User: The target is an archaeal thioredoxin: MVEDEELEMIRARKLNALMEGKNKGDVRMAGTVEIITDATFESFIKKDKLVVIDCWAPWCGPCRALAPKIEELSNEMADKISFGKLNTDENEGVPMRFNISAIPTLLIFKNGNFVDRIVGSGTKEFMKSKFEKHL

The starting binder is a nanobody: QVQLQESGGGLEQPGGSLRLSCATSGVTSPIFLMGWYRQAPGKQRELVATFFRSGSTNYADFVEGRFTISRDNAKNTVYLQMNGLRPEDTAVYYCHAVTEDRPRGLHLFYWGQGTQVTVSS

Here is the predicted structure of the unmutated complex.
């Protein structure tokens, strides 16, 4: 139990470092989920009619389990929705503004305005239907 | 109702030391981590140190070995020993805890009210 949590944290740190390196050096990288910070947040939520931001942390196992589902949705809905992810350990402004008290949490913005959230993980179909409600 | 109560803040000289404490009450779910954040006037809150349930620790780069996070044997009180204090360490220091809700697949965040640390310039 304790060993499992530490291993998950180590894996999360390694994955996060790899993903950040790829985003910095290669715009043709797989996935349409962009890394968002407090500094880039405002411009990102205005990028598209509908924007979804995955709030996560490297030590959060359920957040890592959600990530592949978000990746799949970002590919399937790339023509309608922009997806980003924000590391809550490194960015405190956005979580504070939106009163994020649990992770994983998805924030949903329409035309730059906060319109909905999903707290916790769910099925890909559930999340897709929540997003489509706002299209 | 989970409550976090900080103590130990105050006024100190550069190079001095303070020891912050954070006691928890009302905890009904396992605590996954406890930690300290700080917020200087006009700035965003930033991570200082984390103590994981496993005993592992993590520190922000600006700590530079000056602060030590620890937990007593009661497991529901965390400390931050602050040595080599500098004027830029002046901030409100917040205790933070994360509990684990395995049935819902969530990690829940809790914050204390904060304790002021002031280091004279």
């Amino acid at each position: 139990m304790v060993e499992d949590e530490e291993l998950e944290m180590i894996r999360a740190r390694k994955l996060n470092a790899l993903m950040e390196g790829k985003n910095k050096g290669d715009v043709r990288m797989a996935g349409t989920v962009e890394i968002i910070t407090d500094a880039t947040f405002e411009s990102f939520i205005k990028k598209d009619k509908l924007v979804v931001i995955d709030c996560w942390a490297p030590w959060c196992g359920p957040c890592r389990a959600l990530a592949p589902k978000i990746e799949e949705l970002s590919n399937e809905m790339a023509d309608k929705i922009s997806f980003g992810k924000l590391n809550t350990d490194e960015n405190e402004g956005v979580p504070m503004r939106f009163n994020i008290s649990a992770i994983p949490t998805l924030l949903i913005f329409k035309n730059g305005n906060f319109v909905d959230r999903i707290v916790g993980s769910g099925t890909k179909e559930f999340m897709k239907s929540k997003f489509e409600k706002h299209l | 109702q989970v409550q976090l109560q900080e103590s130990g803040g105050g006024l100190e000289q550069p190079g001095g030391s303070l020891r912050l404490s954070c006691a928890t009450s009302g905890v009904t779910s396992p605590i996954f981590l406890m930690g300290w954040y700080r917020q200087a006037p006009g700035k965003q809150r930033e991570l200082v140190a984390t103590f994981f349930r496993s005993g592992s620790t993590n520190y922000a780069d600006f700590v530079e070995g000056r602060f030590t996070i620890s937990r007593d044997n009661a497991k529901n009180t965390v400390y931050l020993q602050m040595n080599g204090l500098r004027p830029e360490d002046t901030a409100v220091y917040y205790c933070h805890a994360v509990t684990e809700d395995r049935p819902r697949g969530l990690h829940l965040f809790y914050w204390g009210q904060g304790t002021q640390v002031t280091v004279s310039s």

All structures and binding outcomes here are computed, not measured.

Numbering each chain sequentially, the first design combines S56W in CDR2 with L106A in CDR3. S56 hydrogen-bonds to target E6, and L106 rests against target V119 and G120. Is this variant predicted to bind less well than the start?

Reply: No, better, so it becomes the running best. W56 grazes target R13, and A106 brushes target P62, I103, P104 and G120. Binder R104 and G105 gain backbone hydrogen bonds to target S121. Alanine may let the loop settle closer, though either substitution could be responsible.

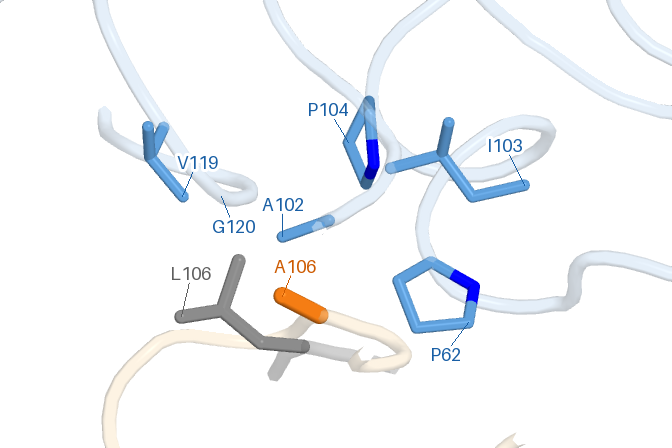
L106A is shown with the old side chain gray, the new one orange, and target residues including P62, V119 and G120 blue. Only one of the repeated predictions is pictured each time, with dashes for its possible hydrogen bonds; the text goes by what most predictions agree on, which may be fewer bonds.

User: In CDR3, V98 contacts target W59 and L108 contacts target A102. Do V98A and L108I weaken predicted binding?

Reply: No, they strengthen it, and both are kept. A98 lightly touches target W59, and I108 skims target S101 and A102. A smaller residue at 98 may leave the tryptophan more room.

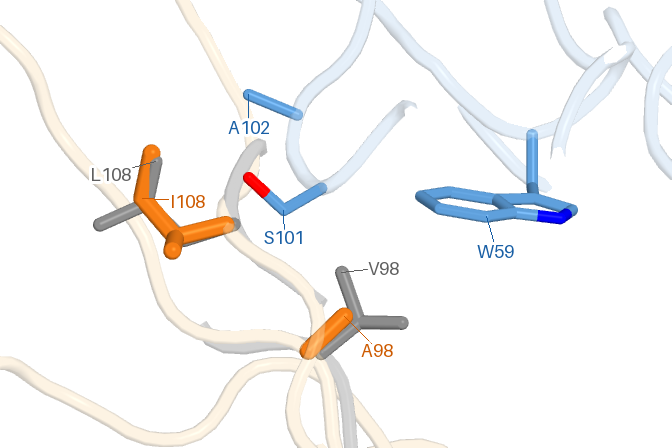
V98A and L108I appear with target W59, S101 and A102.

User: Binder R53 grazes target E5, while F109 contacts target W59, S101 and I103 and pairs backbones with S101. Would R53L with F109D make predicted binding worse or better?

Reply: Far worse, so the running best stands. No reliable pose emerges. Burying aspartate's charge against a largely nonpolar patch is a plausible cause, though R53L may contribute.

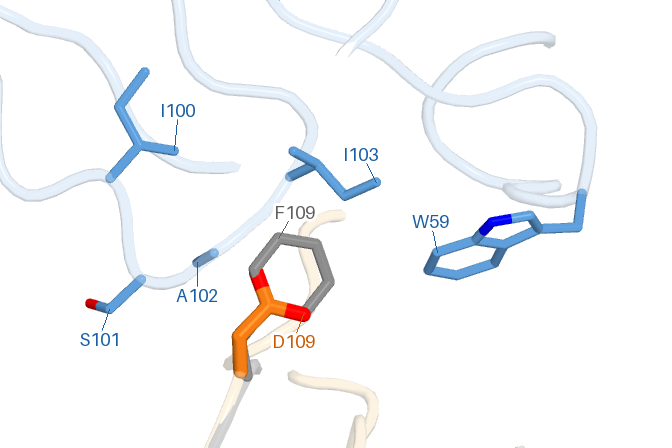
F109D is overlaid on the earlier pose beside target W59, S101 and I103.

User: I'm considering ordering H107Y with F109L. Binder H107 contacts target W59, C60 and P62 and pairs backbones with I103, while F109 lies against target W59, S101 and I103. Is predicted binding better or worse than the running best's?

Reply: Better, and both carry forward. The new residues preserve those contacts, while framework Y37 and Q44 gain hydrogen bonds to target D89 and N91, respectively. The pair may seat the framework more favorably.

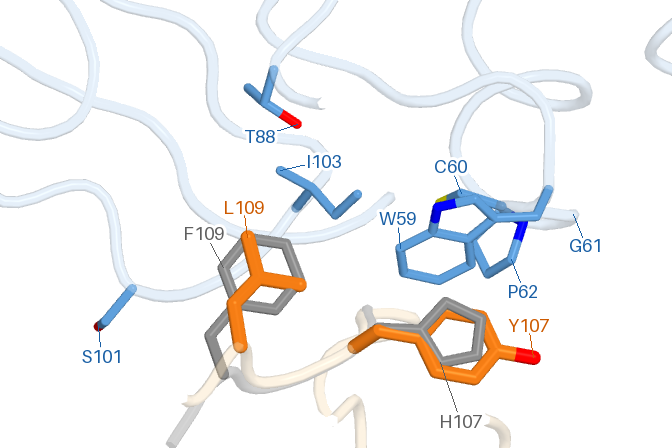
H107Y and F109L appear with target W59, C60, P62, S101 and I103.

User: Binder R53 brushes target E5, and R104 contacts target V119 and bonds to the S121 backbone. Is the R53N, R104F variant expected to bind less well than the running best?

Reply: Yes, less well, so it is dropped. N53 still brushes E5, and F104 keeps the backbone bond but loses V119. Framework R45 also loses its salt bridge to target E92. These losses may explain the decline.

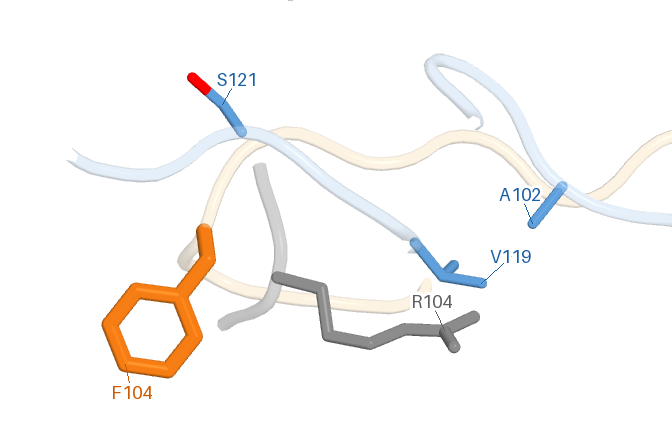
R104F appears with target A102, V119 and S121.

User: F52 in CDR2 lies against target M9 and W59. Does F52P make this a weaker binder in the predictions?

Reply: No, binding is about unchanged, and F52 stays. Proline makes no lasting target contact, suggesting that the phenylalanine's contacts add little.

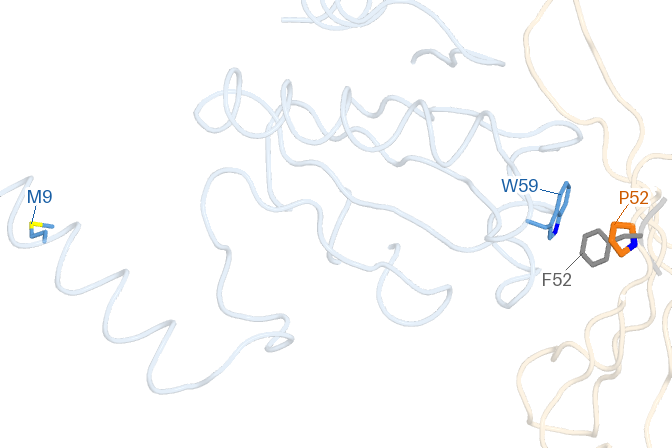
F52P appears with target M9 and W59.

User: Binder R53 skims target E5, and A106 skims target P62, I103, P104 and G120. Would R53K with A106L make modelled binding worse or better?

Reply: Neither, so the running best remains. K53 still skims E5, and L106 meets target A102 and G120. Binder R45 gains hydrogen bonds to target E90 and N91, but binder R104 loses target V119 and S121, and binder F52 loses target W59. The gains and losses may cancel.

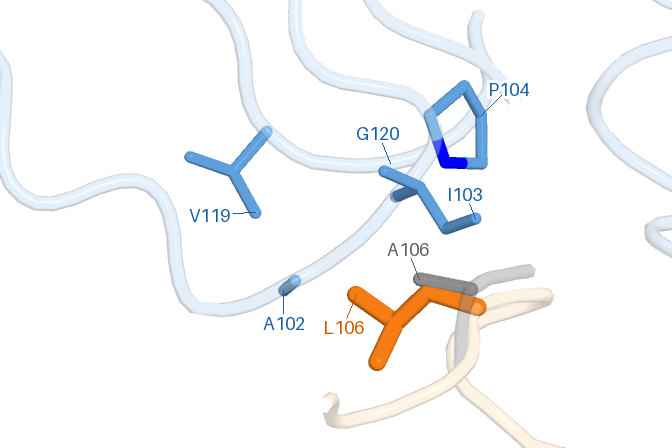
A106L appears with target A102, I103, P104 and G120.

User: Binder A98 now sits against target W59. If I order A98L, should I expect better or worse binding than the running best's?

Reply: Far worse predicted binding, so A98 stays. Leucine still reaches W59, but the pose shifts. Binder F32 and L33 leave target W59 for M9, and binder Y37 loses its hydrogen bond to target D89. The extra bulk probably crowds the tryptophan, consistent with the earlier gain when valine gives way to alanine.

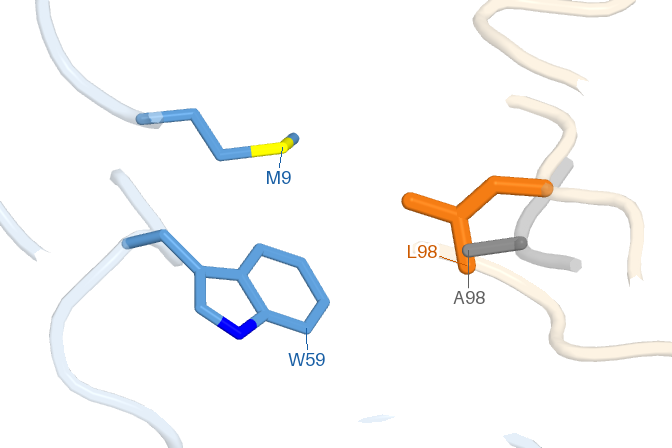
A98L appears with target M9 and W59.

User: S54 in CDR2 only grazes target E5 and E6. Is the S54H variant predicted to bind less well than the running best?

Reply: No, about as well, and it is not adopted. Histidine rests on target E6, but binder F32 loses target E5 and binder N58 loses its hydrogen bond to target R13, apparently an even trade.

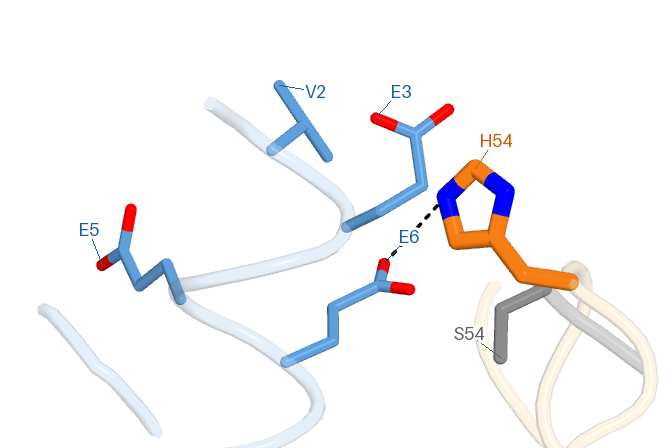
S54H appears with target V2, E3, E5 and E6.

User: Binder N58 hydrogen-bonds to target R13, while Y107 covers target W59, C60 and P62 and bonds to the I103 backbone. Do N58S and Y107D weaken computed binding?

Reply: Yes, greatly, and neither is kept. The binder cannot be placed with confidence. Aspartate probably suits this nonpolar surface poorly compared with a histidine or tyrosine ring, though removing N58 could also matter.

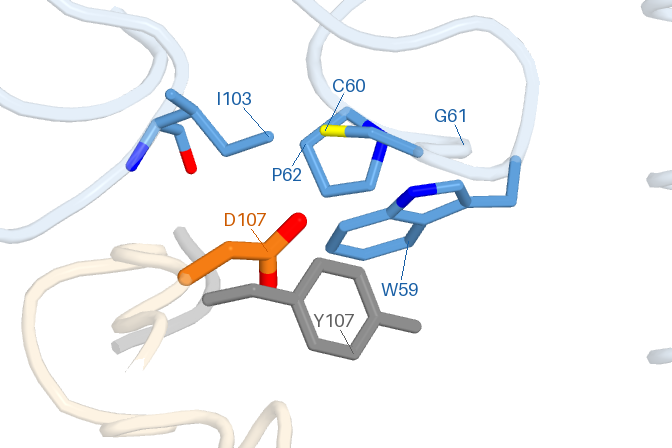
Y107D is overlaid on the earlier pose beside target W59, C60, P62 and I103.

User: F32 in CDR1 contacts target E5 and W59, and binder R104 meets target V119 and the S121 backbone. Would F32L with R104G make predicted binding worse or better?

Reply: Much worse, so both are discarded. Neither new residue holds a steady contact. Binder F52 loses target W59, and binder G105 loses its bond to target S121. Removing a ring beside the tryptophan, loosening CDR3 with glycine, or both could be responsible.

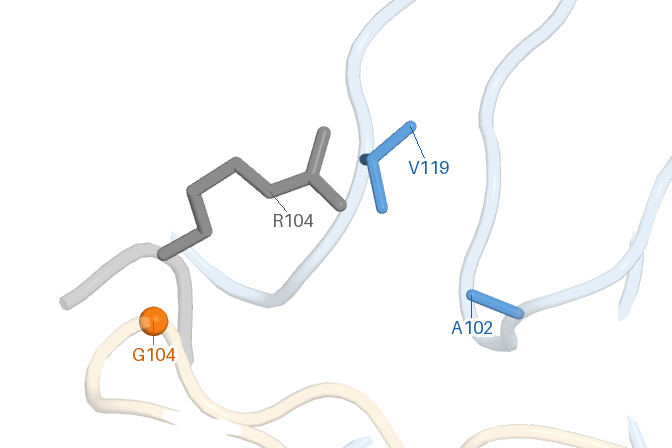
R104G appears with target A102 and V119.

User: I'm weighing an order for R104H with Y107H. R104 engages target V119 and S121, and Y107 engages target W59, C60, P62 and I103. Is predicted binding better or worse than the running best's?

Reply: About the same, so nothing changes. H104 has no stable contact, H107 keeps the tyrosine's contacts, and binder D101 picks up target P62. Either ring seems to serve at 107, and arginine at 104 appears dispensable here.

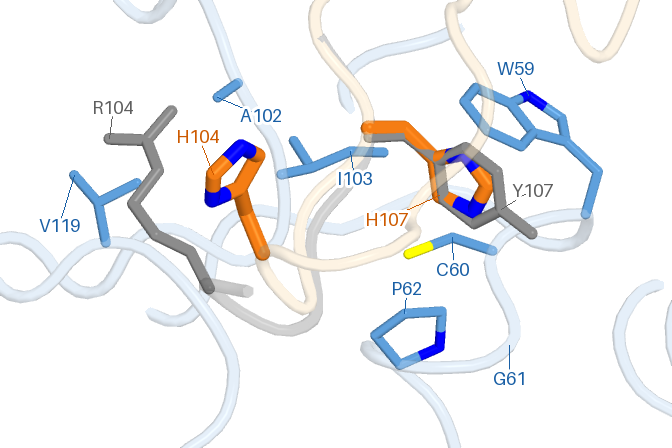
R104H and Y107H appear with target W59, P62, I103 and V119.

User: Binder L109 contacts target W59, S101 and I103 and pairs backbones with S101. Is the L109A variant expected to bind less well than the running best?

Reply: No, better, and it becomes the running best. Alanine gives up I103 but retains W59 and the backbone bond. Binder I108 now presses on target S101 and framework W111 on target D89, although binder F52 and N58 lose target W59 and R13, respectively. The backbone pairing probably matters more than bulk, with a small side chain letting its neighbors approach.

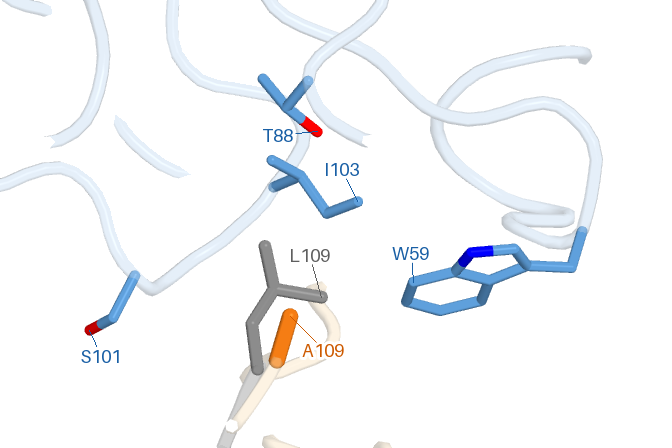
L109A appears with target W59, T88, S101 and I103.

User: Binder G105 makes a backbone hydrogen bond with target S121, and I108 lies on target S101 and A102. Do G105A and I108P weaken predicted binding?

Reply: Yes, sharply, and both are dropped. There is no dependable pose to inspect. Glycine allows turns that alanine resists, and proline could distort the stretch that pairs with target S101 and I103, so either might disrupt CDR3.

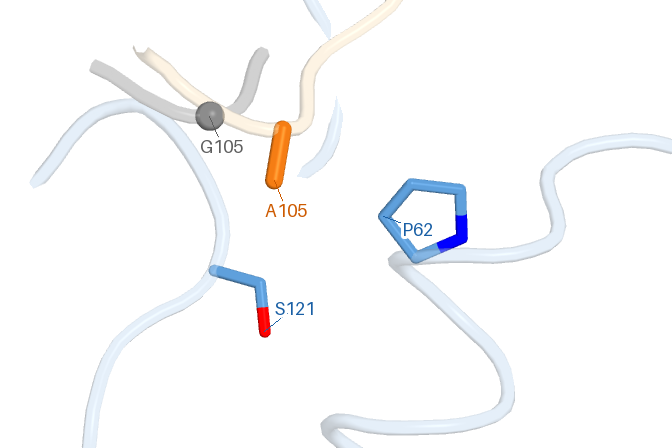
G105A appears with target P62 and S121.

User: T57 in CDR2 has no consistent target contact, while H96 in CDR3 touches target W59. Would T57H with H96F make modelled binding worse or better?

Reply: Far worse, leaving the running best in place. The pose is too uncertain for contacts to explain this. Phenylalanine may crowd W59 or remove a useful polar group, but T57H cannot be excluded.

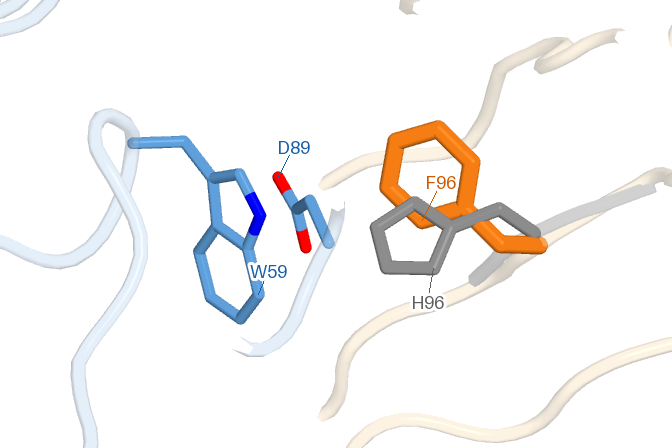
H96F is overlaid on the earlier pose beside target W59 and D89.

User: Binder F52 now only brushes target E6, and S54 has no lasting contact. Before I order F52W with S54T, is it predicted to bind better or worse than the running best?

Reply: Better, and both are kept. W52 reaches target E8 and W59, and T54 grazes target E5. Binder R102 gains target M1, while binder R104 loses its bond to target S121. The larger ring may bridge the target's N-terminal helix and W59, though its effect is not separated from threonine's.

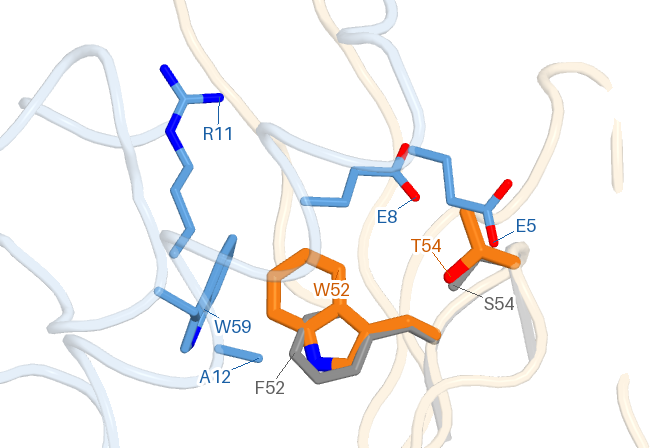
F52W and S54T appear with target E5, E8 and W59, with the old binder overlaid on the new pose.

User: Binder F32 rests on target W59, and R104 on target V119. Is the F32E, R104Y variant predicted to bind less well than the running best?

Reply: Yes, far less well, and it is set aside. No trustworthy pose results. Both designs replacing F32 fare badly, suggesting that its ring matters beside W59. However, both also change R104, so the cause remains uncertain.

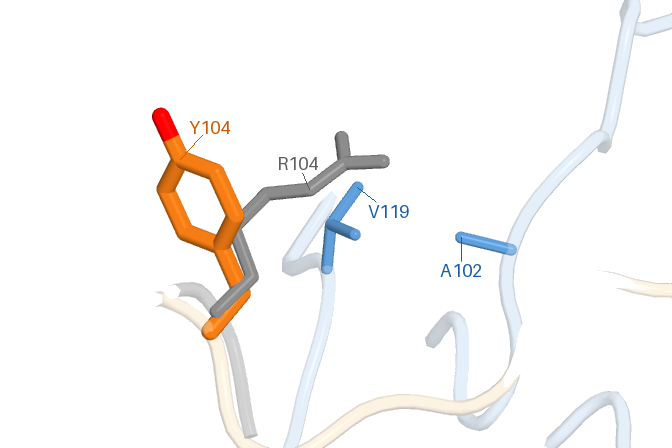
R104Y appears with target A102 and V119.

User: Which design is best overall, and what does this target want?

Reply: The best carries F52W, S54T, S56W, V98A, L106A, H107Y, L108I and F109A. It has a confidently modelled interface and is predicted to bind far better than the start: QVQLQESGGGLEQPGGSLRLSCATSGVTSPIFLMGWYRQAPGKQRELVATFWRTGWTNYADFVEGRFTISRDNAKNTVYLQMNGLRPEDTAVYYCHAATEDRPRGAYIAYWGQGTQVTVSS

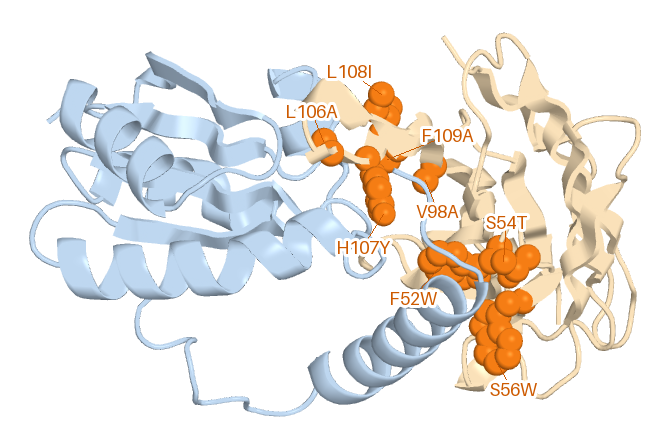
The final complex shows the target pale blue, the binder pale orange, and side chains that differ from the start as orange spheres.

The predictions favor enclosing target W59 without crowding it. That means binder F32, L33 and H96, probably tryptophan at 52, a tyrosine or histidine ring at 107, and small alanines at 98 and 109. Single substitutions support those two alanines most directly.

They also favor a CDR3 whose backbone at 105, 107 and 109 hydrogen-bonds to target S121, I103 and S101, respectively, with glycine retained at 105 and nonpolar isoleucine at 108. Framework Y37, Q44 and R45 supply polar partners for the target's acidic stretch from D89 to E92. Binder positions 54 and 106 appear more tolerant.

The predictions disfavor bulk at binder position 98. With less certainty, because the evidence comes from paired substitutions, they also disfavor acidic residues at 32, 107 or 109, phenylalanine at 96, and changes likely to reshape the CDR3 backbone, such as proline at 108.